Fitting a nanobody to a Bacteroidota acetyltransferase domain

A surface that mixes greasy side chains with charges and exposed backbone sets a binder an awkward problem: it has to cover the hydrocarbon without stranding polar groups that would otherwise be satisfied by water. The site here is such a surface, formed by helix, strand and loop on a GNAT acetyltransferase domain-containing protein from Bacteroidota.

Target sequence: MSLTIQQVPLEIIWQVRQEVMYPEHTIEQVKLEDDALGRHLGLFAAGELRSVISLFQQGDSLQFRKFATLLPHQGKGFGKHLLQEVFAQAKADGLATIWCNARTAAAPLYQQFGMVPIGETWQQHGHQFVKMQVTL

Starting nanobody: QVQLQESGGGLVQAGGSLRLSCKASGITSSIRIITWYRQAPGKERELVALITSGGSTNTVDSVKGRFTISRDNVQNTVYLEMNNLKPEDTAVYYCNAWVRGIISHYWGQGTQVTVSS

Numbering runs sequentially along each chain and follows no antibody convention. All structures are modelled, and every effect on binding is a judgement computed from the predicted interface, with nothing measured.

At the outset, the nanobody's I33, L47, L50 and W98 rest against a patch comprising target P9, E11, I12, F44 and L49. Framework Y37 hydrogen bonds to the backbone of target Q7, and W107 lies against target Q6. Each mutant is compared with its parent, the best design up to that point.

We begin with I33Y/T35I/L50H. In CDR1, I33 packs against target E11 and I12 while T35 grazes target P9, and L50 in CDR2 sits on that same proline. The combination is predicted to impair binding. No reliable pose emerges, so there are no new contacts to read. Larger or more polar groups may fit poorly around the proline, but no single substitution can be blamed.

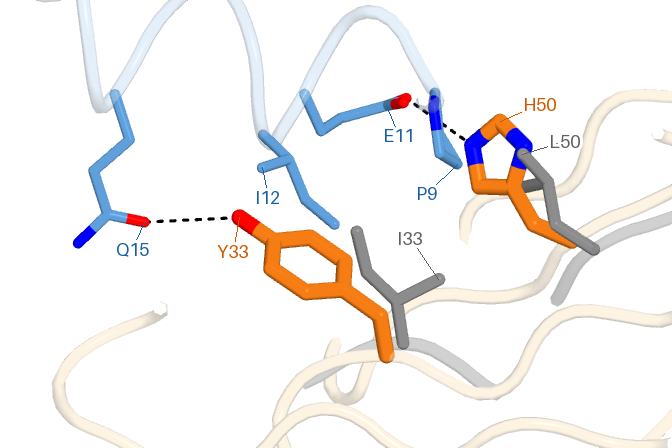
I33Y and L50H near target P9, E11, I12 and Q15, with old side chains in gray, new ones in orange and target residues in blue. Throughout, dashed lines are the polar contacts of just the one model drawn; only those that persist from model to model count as bonds in the text.

L50H/T52Y stays within CDR2, changing the leucine on target P9 and a threonine that brushes target E11. This mutant comes out behind in the prediction, again without a trustworthy pose. The shared L50H invites suspicion, since it offers a polar ring to a nonpolar one, though the bulky tyrosine could also be responsible.

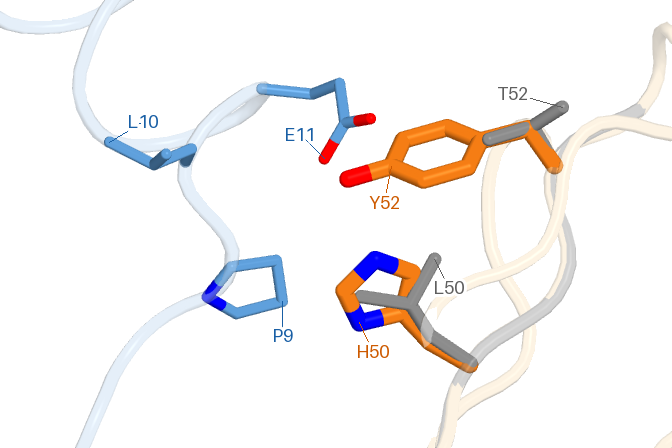
L50H and T52Y laid onto the parent's pose, beside target P9, L10 and E11.

N58R replaces a CDR2 asparagine that has no stable contact with the target. It is predicted to improve binding greatly and becomes the parent. R58 forms a salt bridge with target E11, probably because arginine has both the reach and the positive charge that asparagine lacks. With nothing else changed, the gain belongs to this substitution.

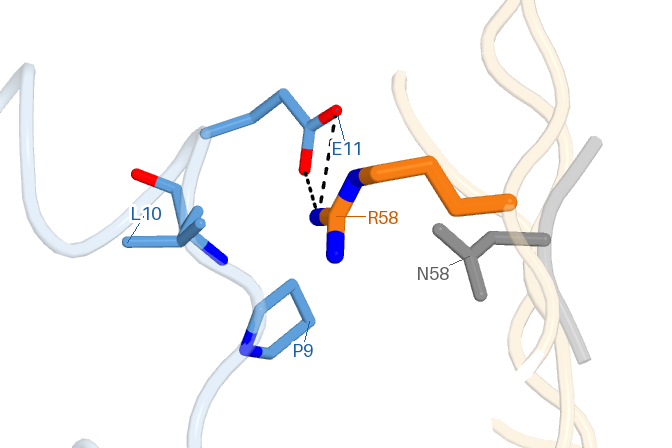
N58R with target P9, L10 and E11.

I102R/I103L/H105Q reworks CDR3. I102 packs on target Q15, V16 and L70, and I103 only skims target E48, L49 and L70. H105 lies against target F44 and hydrogen bonds to the backbone of target G47. The set is predicted to be advantageous and is carried forward. R102 has no settled contact, and W98 loses target L49, but L103 now packs on target I12 and L70. Q105 keeps F44 while hydrogen bonding to target Q6. The leucine and the amide may offset the lost packing, although their contributions cannot be separated.

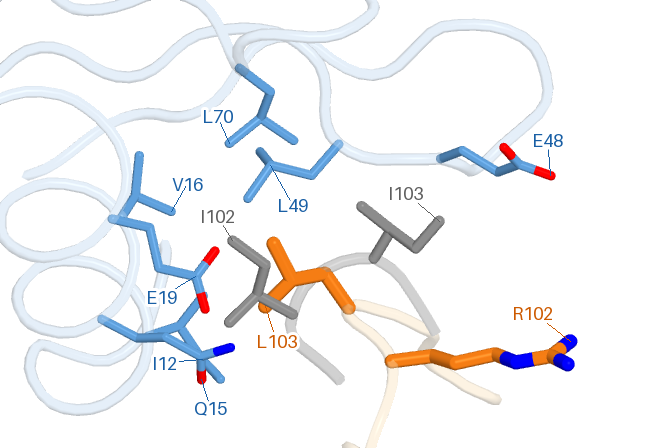
I103L and I102R among target I12, Q15, V16, E19, E48, L49 and L70.

I33N/R58N changes the isoleucine on target E11 and I12 and reverts the arginine paired with E11. The mutant falls far behind in the prediction and cannot be placed with confidence. Giving up the salt bridge is a likely cost, and a polar amide beside target I12 may add to it.

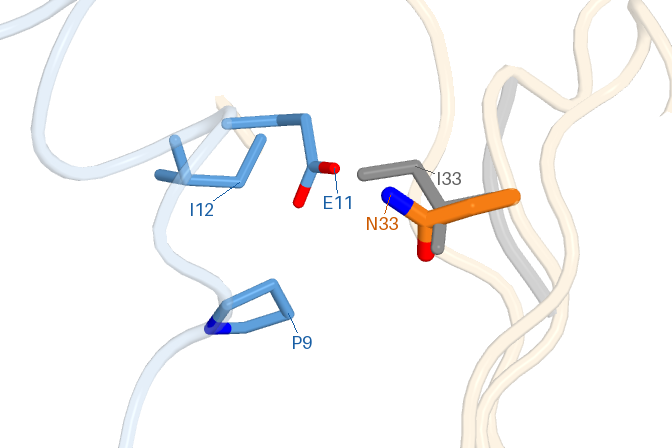
I33N laid onto the parent's pose, near target P9, E11 and I12.

I33Y/T35V/R58K alters those same residues along with T35, which lightly touches target P9. It is predicted to be severely damaging, and no credible pose results. Lysine preserves the charge, so a cation at 58 is not enough in this combination. Either arginine's shape matters or the CDR1 substitutions spoil the fit.

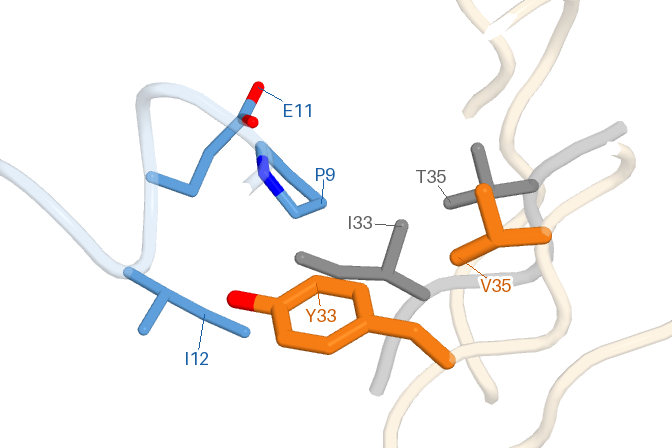
I33Y and T35V next to target P9, E11 and I12.

Q105A trims the glutamine that hydrogen bonds to target Q6 and packs on target F44. The substitution is predicted to impair binding. Alanine merely grazes target G47, and the framework loses a salt bridge between its E44 and target R39, as well as the packing of L47 on target Q7. New contacts from the nanobody's R45, W98 and L103 apparently do not compensate. A methyl group seems too short to do the work of this position.

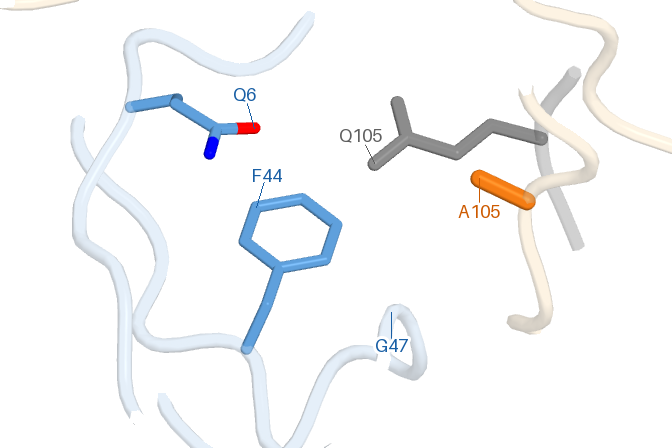
Q105A with target Q6, F44 and G47.

L50F/L103I exchanges the leucine on target P9 and the leucine on target I12 and L70. The prediction puts this mutant well behind its parent. F50 still sits on P9, now joined by I33 and T35, while I103 keeps L70 but trades I12 for target L49. Leaving I12 or crowding the proline could be costly, but these modest shifts do not explain so large a drop.

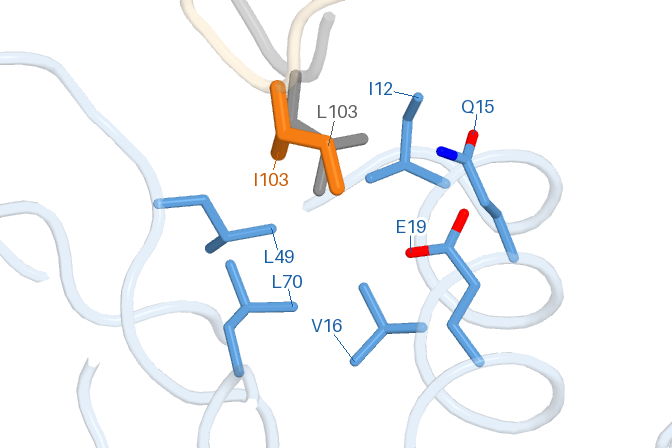
L103I amid target I12, Q15, V16, E19, L49 and L70.

T52N swaps a threonine that by now packs on target E11. It is predicted to be tolerated, with essentially no change, and the parent stays. N52 touches E11 only faintly, and L103 picks up target Q15. Close packing from position 52 therefore looks dispensable.

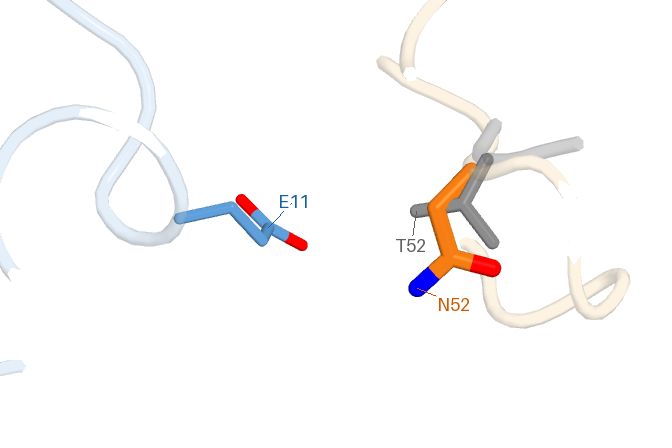
T52N beside target E11.

L50F/T52I/Q105E changes the residues on target P9, on target E11, and on target Q6 and F44, respectively. Binding is predicted to suffer badly, and the model finds no dependable pose. L50F is again a suspect. So is the glutamate, which cannot donate a side-chain hydrogen bond and brings negative charge toward an already acidic site.

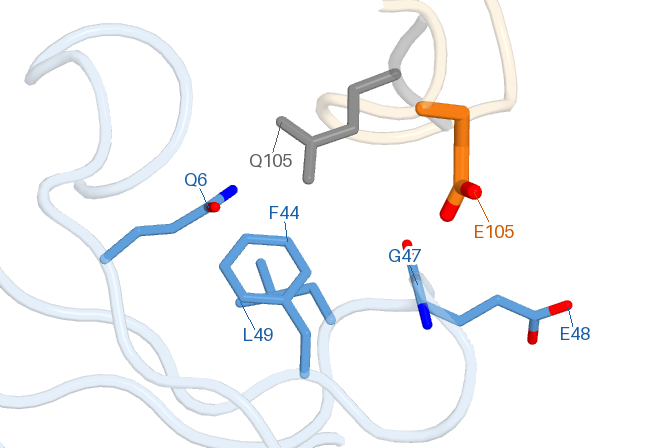
Q105E laid onto the parent's pose, near target Q6, F44, G47, E48 and L49.

Q105W again replaces the glutamine against target Q6 and F44, this time alone. It is predicted to be highly damaging and leaves the pose uncertain. Histidine was accommodated here earlier, so a ring as such is acceptable, but the larger indole probably does not fit.

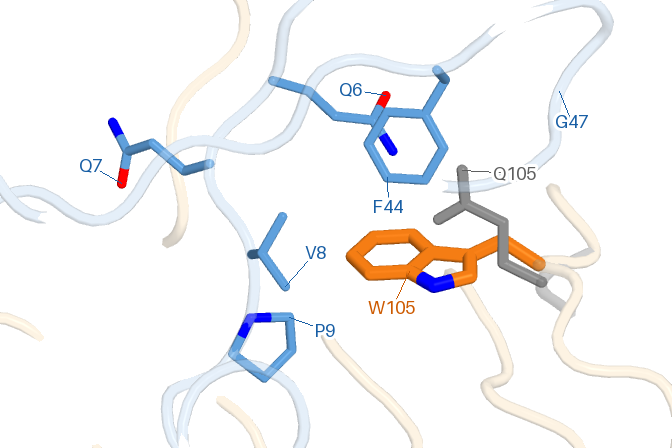
Q105W laid onto the parent's pose, with target Q6, Q7, V8, P9, F44 and G47.

S56T/W98F pairs a CDR2 serine that has no lasting target contact with the CDR3 tryptophan covering target P9, I12 and F44. The mutant comes out ahead in the prediction and takes over as parent. T56 also stays clear of the target, while F98 keeps I12 and F44 and the nanobody's R32 reaches I12. Backbone-to-backbone hydrogen bonds appear from L103 to target L49 and from Q105 to target G47. The smaller ring may let CDR3 settle closer, though a contribution from T56 cannot be excluded.

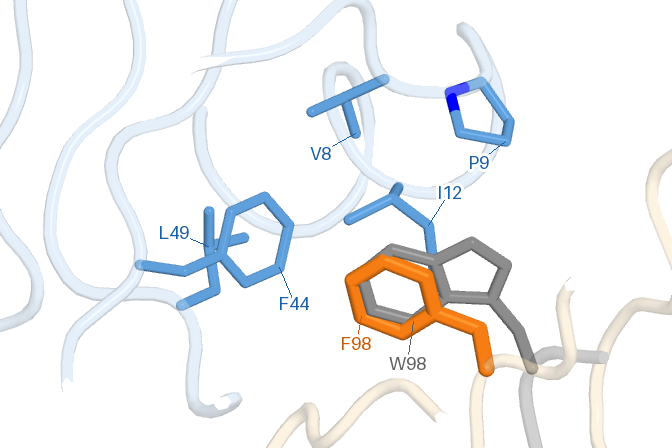
W98F with target V8, P9, I12, F44 and L49.

In G54E/F98I/S104R, G54 has no regular target contact, F98 packs on target I12 and F44, and S104 skims target G47 and E48. These substitutions are predicted to improve binding and are kept. E54 finds no steady partner, and I98 retains only I12. R104 hydrogen bonds to the backbone of target A46 and packs along E48, while T35 settles on target P9. Meanwhile R32, L103 and W107 lose their packing on target I12, L70 and Q6, respectively. The arginine's hold on the loop is a plausible source of the gain, but it is not tested alone.

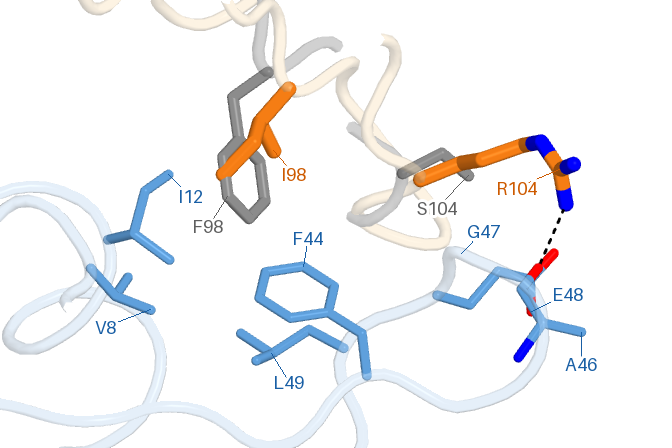
F98I and S104R near target V8, I12, F44, A46, G47, E48 and L49.

L50V/I98D replaces the leucine on target P9 and the isoleucine on target I12. It is predicted to impair binding severely. The nanobody adopts a different pose, with V50 on target L37 and D98 in a salt bridge with target R39. A carboxylate is presumably unwelcome on the hydrophobic patch, and the shorter valine may weaken it further. A new salt bridge need not mean a better interface.

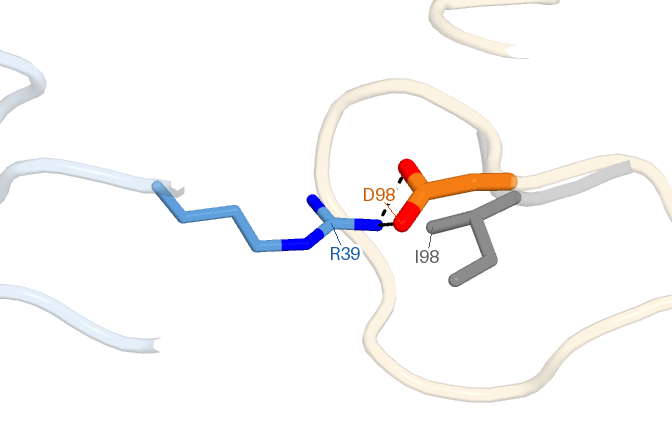
I98D and target R39, with the parent laid onto the mutant's pose.

Q105P changes a glutamine that now hydrogen bonds to target Q6, packs on target F44 and G47, and pairs its backbone with G47. This mutant lands far behind in the prediction, with no convincing pose. Proline lacks both the side-chain amide and a backbone NH, and it restricts the loop's shape, any of which could undo these contacts.

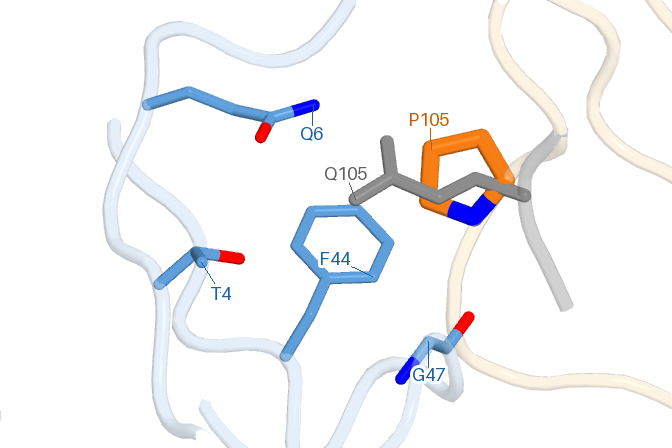
Q105P laid onto the parent's pose, beside target T4, Q6, F44 and G47.

The best design overall is thus the one produced by G54E/F98I/S104R. Relative to the start it carries G54E/S56T/N58R/W98I/I102R/I103L/S104R/H105Q, and it comes out far ahead in the prediction, with a confidently modelled interface.

Final nanobody: QVQLQESGGGLVQAGGSLRLSCKASGITSSIRIITWYRQAPGKERELVALITSEGTTRTVDSVKGRFTISRDNVQNTVYLEMNNLKPEDTAVYYCNAIVRGRLRQYWGQGTQVTVSS

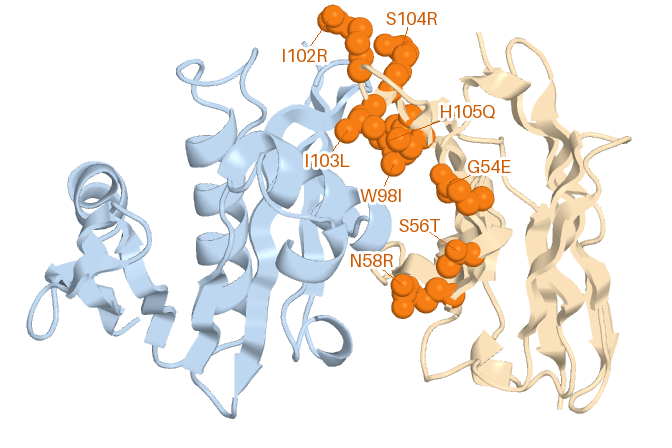
The whole final complex, with the target in pale blue, the nanobody in pale orange and side chains that differ from the start as orange spheres.

What the predictions favor against this target is a compact nonpolar center with specific polar contacts around it. Target P9 and I12 are covered by the nanobody's I33, T35, L47, L50, I98 and L103. Position 98 suits a hydrophobic side chain but need not be aromatic. Every mutant that changes I33 or L50 falls behind, although always with other substitutions present, so keeping both is the cautious choice.

Around that center, the clearest predicted gain is arginine at 58, paired with target E11. Glutamine is favored at 105, where it meets target Q6 and F44, and the backbones of 103 and 105 pair with target L49 and G47. R104 holds the target's A46 backbone and E48, while R32 and Y37 hydrogen bond to target Q15 and the Q7 backbone. Position 52 accepts either threonine or asparagine. The predictions argue against alanine, tryptophan or proline at 105 and, less conclusively, against an acidic side chain at 98 or 105.